The target was an HTH arsR-type domain-containing protein.

Target sequence: MDQVEIFKALSNKTRLQILNWLKDPDLNFPEQKQHANFDHGVCVGQIQVKAGLTQSTVSEYLSTLQRAGLVKSTRVGQWTYYQRNEEAFDALSKIIQTDI

Starting minibinder sequence: DEESEEESEEELEELFDKAEEPFEEVLDKLKKGKLEEISSSTLSIIIKYLDKLIQLFEETDMDDLKSIARALKKLAKKLRKVLNR

Predicted complex (target, then binder):
């Protein structure tokens, strides 16, 4: 776990909004045509639409979150899905509360 | 007055850029019990960053980030004690 990379990724309100939406995908996104449930997460297109961002900006933000280990991506065919990495948040909370 | 979510977001990323090396030093010195070795300028930079980050986390609906914010408040308190020694 790279704590500096994680805090860099969290230092943006819009990236935090994406993480919040990915915490409860059924509450935040409509059913997906290509993969009806959210077992692999939310497709990039749905995240882009909800965020109101360009494709390049959403891709950059998701890449930043992924490099920090805060999201996981899964590719199914030509579609890429993202989900929040719950283990990373649990580990971060434990380290911060233990070491601080 | 109510400007300022966008300004706060850009300001926080810039503040993190200044705080990156200070934050690494703080985490290292905290683990070694050597916070008193950190310069006042470094302490001021990281405290300003932590205050902004805590505010951002507390504004979310994510309970795990709010819990992290409480821990970051403890860190900021320790750093203020060192700064004010």
């Amino acid at each position: 776990m790279d704590q500096v990379e994680i805090f860099k990724a969290l230092s943006n309100k819009t990236r935090l909004q994406i993480l919040n939406w990915l915490k409860d995908p059924d509450l935040n996104f409509p059913e997906q045509k290509q993969h009806a449930n959210f077992d692999h997460g939310v497709c990039v297109g749905q995240i882009q639409v909800k965020a109101g961002l360009t494709q390049s900006t959403v891709s950059e933000y998701l890449s930043t979150l992924q490099r920090a280990g805060l999201v996981k991506s899964t590719r199914v065919g030509q579609w890429t899905y993202y989900q929040r990495n719950e283990e990373a948040f649990d580990a971060l909370s434990k380290i911060i509360q233990t070491d601080i | 007055d109510e400007e300022s979510e966008e300004e706060s977001e850009e300001e926080l990323e810039e503040l993190f850029d200044k705080a990156e090396e200070p934050f690494e030093e703080v985490l290292d010195k905290l683990k070694k019990g050597k916070l008193e070795e950190i310069s006042s300028s470094t302490l001021s930079i990281i405290i300003k960053y932590l205050d902004k980050l805590i505010q951002l986390f507390e504004e979310t609906d994510m309970d795990d980030l709010k819990s992290i914010a409480r821990a970051l408040k403890k860190l900021a308190k320790k750093l203020r004690k060192v700064l004010n020694r």

All structures and effects on binding below are a model's predictions, not measurements.

## Variant 1: E20→F

Introducing E20→F into the binder left its predicted affinity about the same. On helix 1, both glutamate and phenylalanine rested against target V4, so the aromatic ring found no new partner. The starting design was retained.

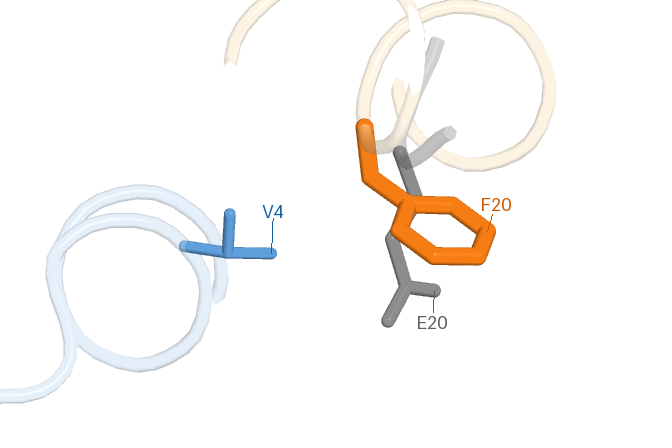
E20→F beside target V4, with the old side chain gray, the new one orange and target residues blue. The close-ups each come from a single predicted structure, whose polar contacts are dashed; the discussion ignores those that don't recur across predictions.

## Variant 2: F57→L

F57→L was a non-event for predicted binding and was not kept. The helix 2 phenylalanine had touched target L10 and L16, whereas leucine reached only L16. Binder L53 picked up the contact with target L10, which may have compensated.

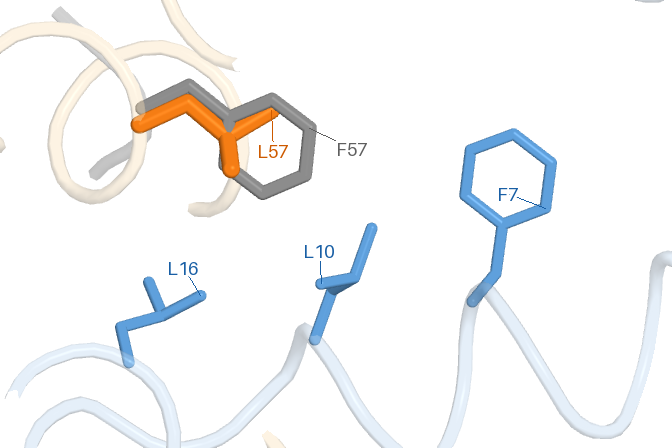
F57→L with target F7, L10 and L16.

## Variant 3: E13→N

I'd call E13→N a predicted winner, and it became the best design so far. This helix 1 position traded a salt bridge with target R15 for glancing contact with target S11 and N12. Elsewhere, binder I68 gained target F7 and binder F16 lost target V4. These contacts did not readily explain the improvement.

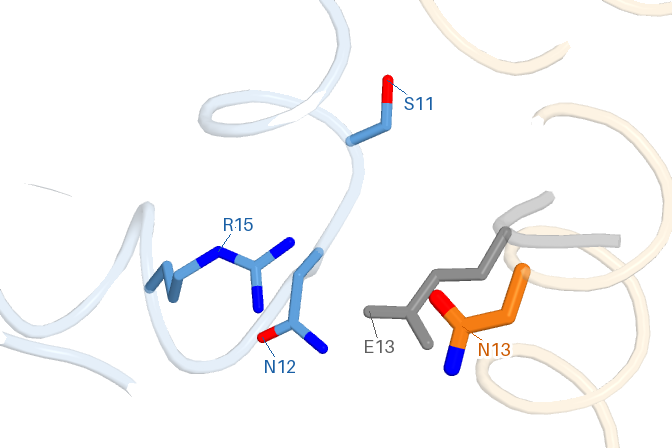
E13→N with target S11, N12 and R15.

## Variant 4: E9→D + L12→A + T60→S

Binding-wise, E9→D + L12→A + T60→S was essentially unchanged in the model and was set aside. On helix 1, the shorter aspartate preserved hydrogen bonding to target T14, and alanine still touched target S11. In the binder loop, serine lost threonine's contact with target L16. Together, the three smaller side chains appeared tolerable.

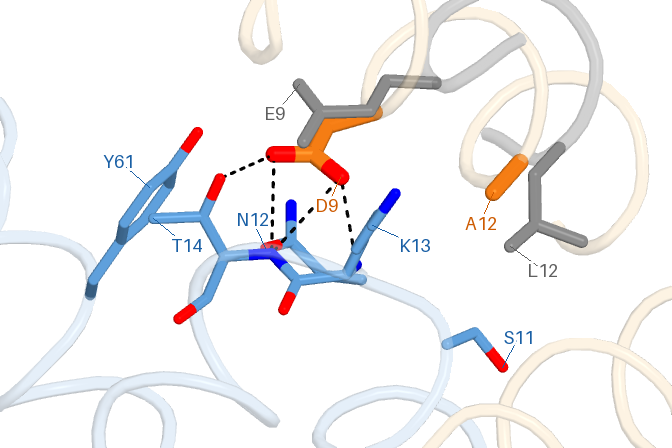
E9→D and L12→A with target S11, N12, K13, T14 and Y61.

## Variant 5: E24→Y

Grafting E24→Y onto the best design so far improved its predicted grip, and it was carried forward with E13→N. The helix 1 glutamate had touched only target V4. Tyrosine kept that contact while also lying against target D2 and hydrogen bonding to it. A ring tipped with a hydroxyl plausibly suited this partly hydrophobic, partly acidic patch.

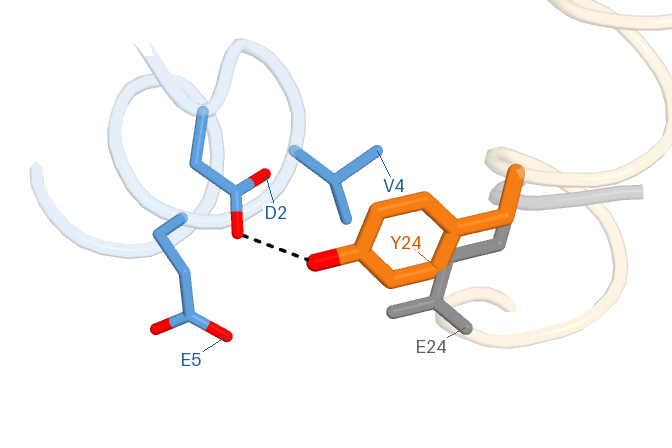
E24→Y with target D2, V4 and E5.

## Variant 6: L53→F

Introducing L53→F sharply decreased predicted affinity, so leucine stayed. From helix 2, leucine had contacted target F7, while phenylalanine also reached target L10 and S11. However, binder F23 lost target V4 and F7, suggesting that the larger ring made room for itself at the expense of helix 1.

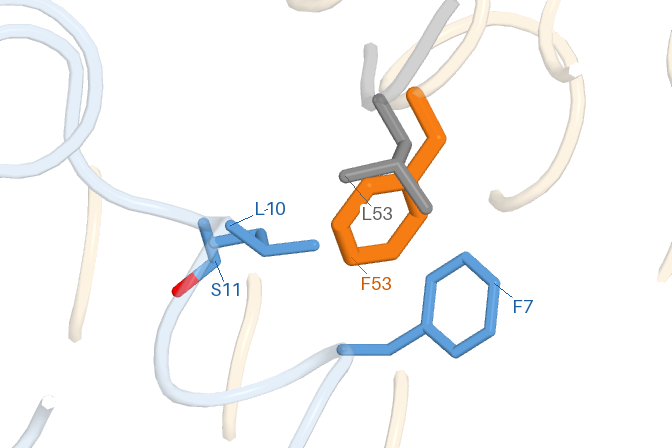
L53→F with target F7, L10 and S11.

## Variant 7: F23→L

As I read the prediction, F23→L made little difference to binding, and it was not adopted. Leucine preserved this helix 1 position's contacts with target V4 and F7, and binder F16, L27 and Y49 also closed against F7. An aromatic ring seemed dispensable provided that this hydrophobic patch stayed covered.

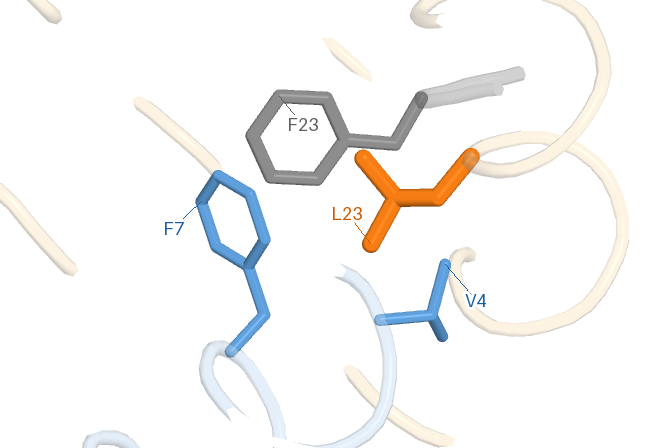
F23→L with target V4 and F7.

## Variant 8: N13→E

I'd call the reversal N13→E a loser for predicted binding, and asparagine stayed. Where asparagine had only grazed target S11, glutamate restored the salt bridge to target R15 and hydrogen bonded to target N12. Binder E9 lost its own hydrogen bond to that residue. The cause of the decline was unclear, but an added salt bridge evidently guaranteed nothing.

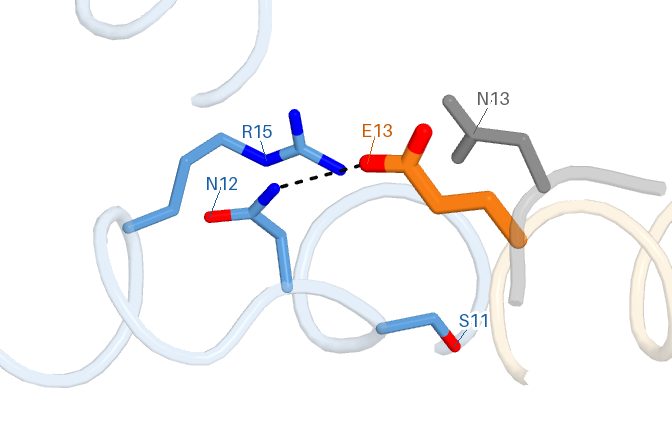
N13→E with target S11, N12 and R15.

## Variant 9: F23→M

With F23→M, modelled binding was impaired, and the variant was dropped. Methionine held on to target V4 but lost target F7, as did binder F57 and I68. Since leucine had kept F7 covered at no cost, the flexible, unbranched methionine probably had a less suitable shape despite being hydrophobic.

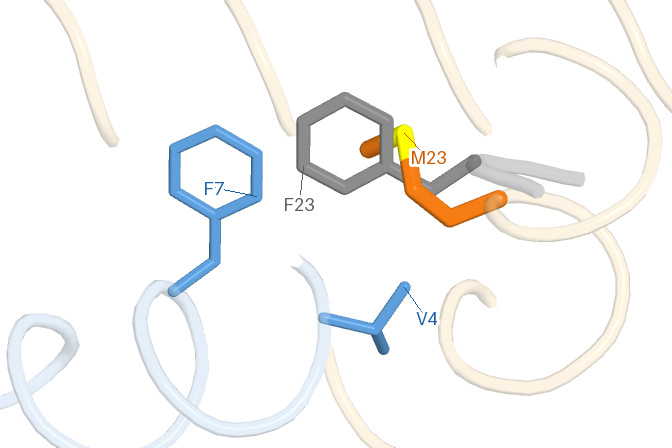
F23→M with target V4 and F7.

## Variant 10: Y24→V

Placing Y24→V on the best design so far loosened its predicted grip, so tyrosine remained. Valine only brushed target V4 and lost both the packing and the hydrogen bond with target D2. It was probably too short for this site, and it had no hydroxyl to offer.

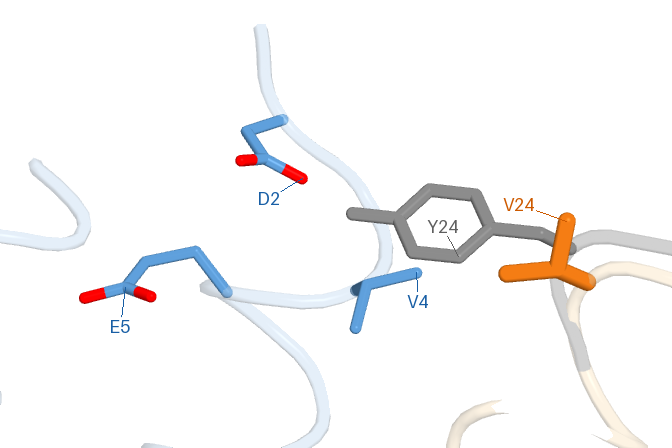
Y24→V with target D2, V4 and E5.

## Variant 11: Y24→I

Introducing Y24→I decreased predicted affinity, and it too was discarded. Isoleucine sat against target V4 more fully than valine had, yet still missed target D2. Glutamate, valine and isoleucine all lacked that contact and all fared worse than tyrosine, which pointed to reaching D2 as the likely advantage.

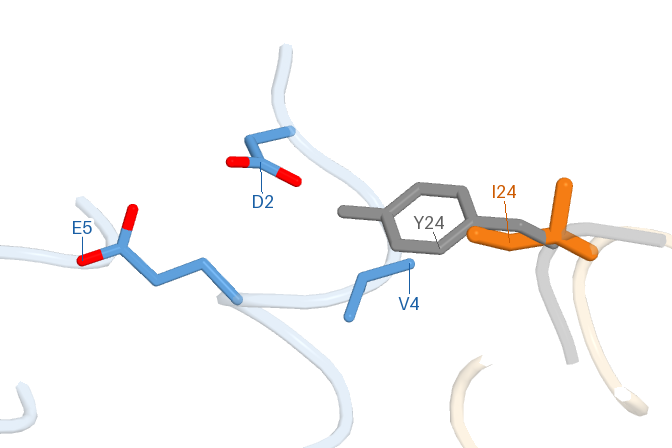
Y24→I with target D2, V4 and E5.

## Variant 12: N13→E + F16→V + K31→M

The way I see it, N13→E + F16→V + K31→M was a gain for predicted binding, and all three helix 1 substitutions entered the best design so far. Binder F16 had touched target V4 and K8, whereas valine touched only K8. Binder E20 now lay against target K8 and formed a salt bridge with it, perhaps using room vacated by the ring.

Neither binder E13 nor M31 made a lasting target contact. N13→E alone had been unfavorable, but the other two substitutions were never tried separately, so none could be given the credit.

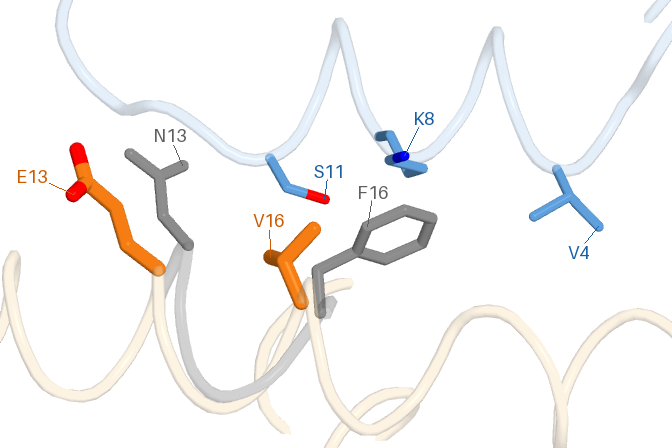
F16→V and N13→E with target V4, K8 and S11.

## Variant 13: E20→P + D28→E + L53→F

I'd call E20→P + D28→E + L53→F a heavy loser for predicted binding, and none of it was kept. Proline gave up the salt bridge to target K8 and, lacking a backbone NH, may have strained helix 1. Binder position 28, on the same helix, had no steady partner on the target before or after. Binder F53 kept leucine's contacts with target F7 and S11, but binder F23 again lost F7. The harm could not be apportioned, although L53→F was already suspect.

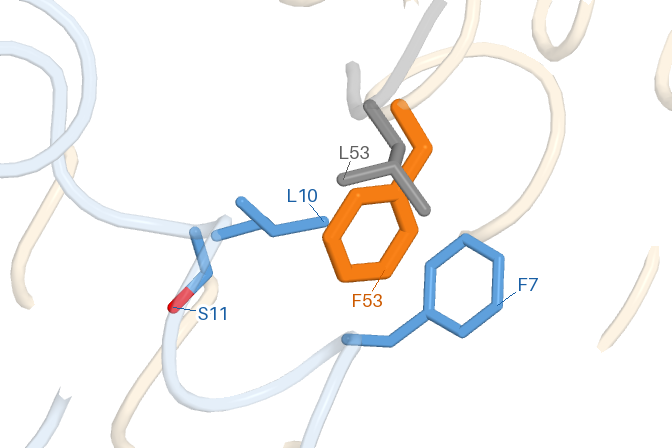
L53→F with target F7, L10 and S11.

## Variant 14: L30→A

Binding-wise, the L30→A variant was predicted to be about level, and leucine was retained. Alanine still touched target I100 from helix 1, while binder M31 gained target D99 and binder A71 gained target I96. Bulk at this position appeared unnecessary.

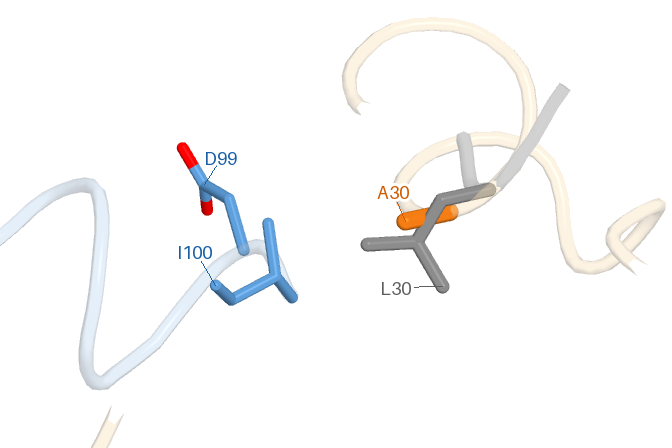
L30→A with target D99 and I100.

## Variant 15: L53→F

Grafting L53→F alone onto the best design so far, now carrying V16, greatly loosened its predicted grip, and it was rejected. The ring added target L10 to leucine's contacts with target F7 and S11, but binder F23 lost target V4 and binder E20 no longer packed against target K8. Crowding again seemed the likely problem.

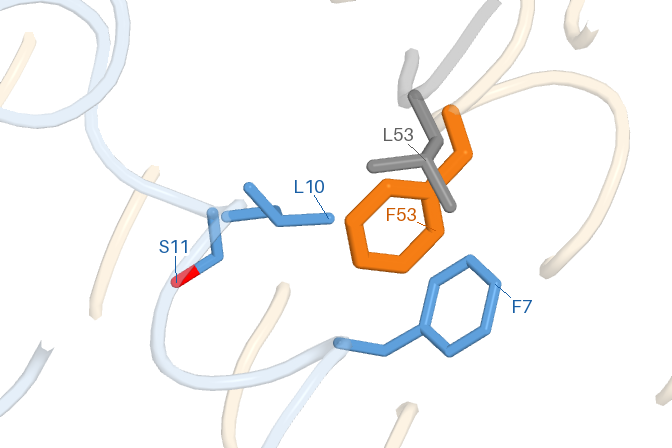
L53→F with target F7, L10 and S11.

## Variant 16: E20→Q + T60→I + M62→H

Introducing E20→Q + T60→I + M62→H lowered computed affinity, and the set was dropped. Glutamine replaced the salt bridge to target K8 with hydrogen bonds to target E5 and K8. In the binder loop, isoleucine kept target L16 and added target K13, while the more polar histidine kept target N20 and K23 but lost L19. Losing either the charge pair or the hydrophobic contact could have mattered, but no variant separated them.

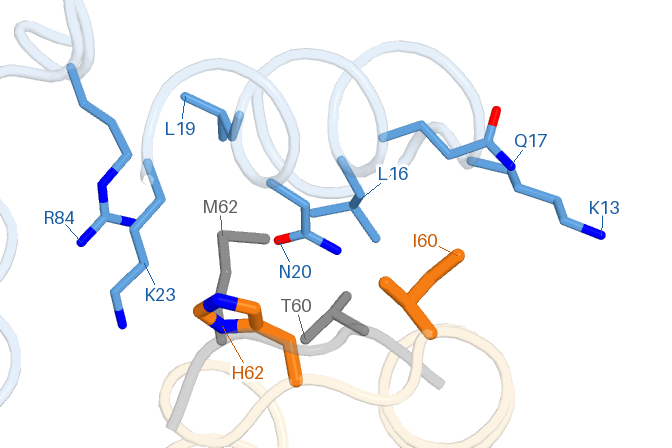
M62→H and T60→I with target K13, L16, Q17, L19, N20, K23 and R84.

## Variant 17: L65→M

L65→M was a non-event for modelled binding and was not carried forward. On helix 3, methionine preserved leucine's contact with target F89 and reached target L10, while binder I68 lost target S93. The longer reach brought no apparent net benefit.

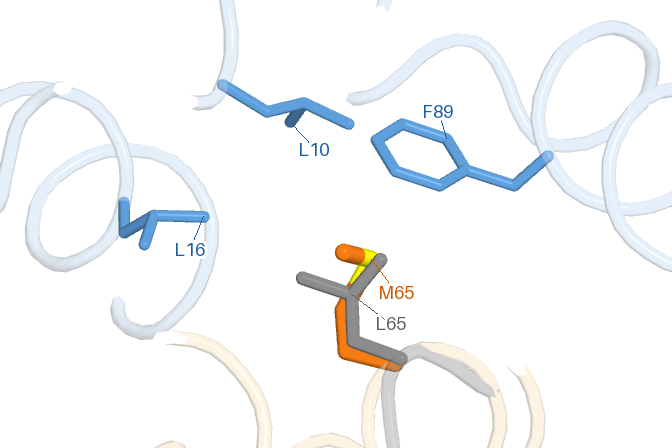
L65→M with target L10, L16 and F89.

## Variant 18: L12→T

I'd call L12→T neutral for predicted binding, and leucine stayed. Both side chains merely skimmed target S11 from helix 1, so a smaller, more polar residue probably had little to disturb.

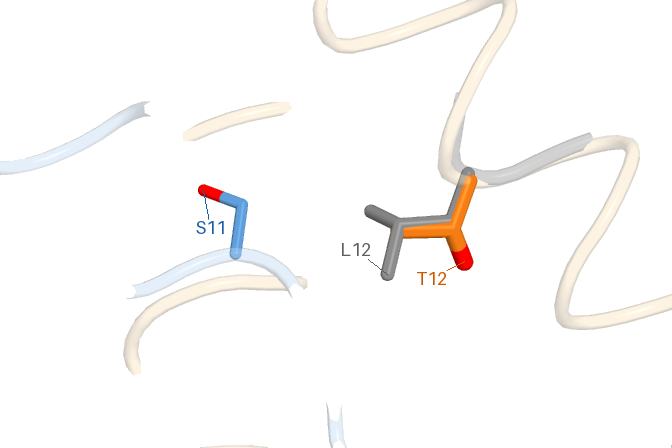
L12→T with target S11.

## The final design

Variant 12 was the best overall and was predicted to bind far better than the start, with a confidently modelled interface. It carried F16→V + E24→Y + K31→M, position 13 having returned to its original glutamate.

Final sequence: DEESEEESEEELEELVDKAEEPFYEVLDKLMKGKLEEISSSTLSIIIKYLDKLIQLFEETDMDDLKSIARALKKLAKKLRKVLNR

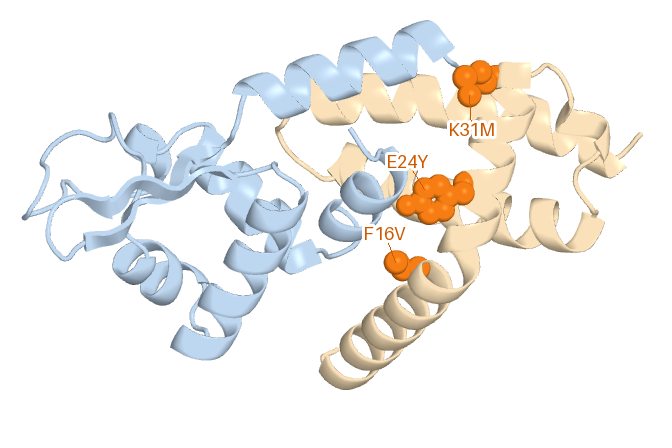
The final complex, with the target pale blue, the binder pale orange and side chains that differ from the start as orange spheres.

## What the predictions favored

The predictions favored a closely fitted hydrophobic pocket around target F7, formed by binder F23, L53, F57, I68 and L72, with binder Y49 hydrogen bonding to the F7 backbone and target S11. Phenylalanine or leucine served at binder positions 23 and 57, while position 53 strongly preferred leucine to phenylalanine.

Beside that pocket, binder position 24 did best with tyrosine, which spanned target D2 and V4. A small V16 and an acidic E20 on the binder met target K8, although that arrangement arose only in a combined variant. Further along, binder M62 covered target L19, binder L65 or M65 met target F89, and the untested binder D64 paired with target R84. Binder positions 12 and 30 tolerated smaller residues.

The binder choices to avoid were phenylalanine at 53, methionine at 23, and valine or isoleucine at 24. Proline or glutamine at 20 and histidine at 62 were also suspect, but only from combinations. Across these predictions, new contacts had to be weighed against the packing lost elsewhere.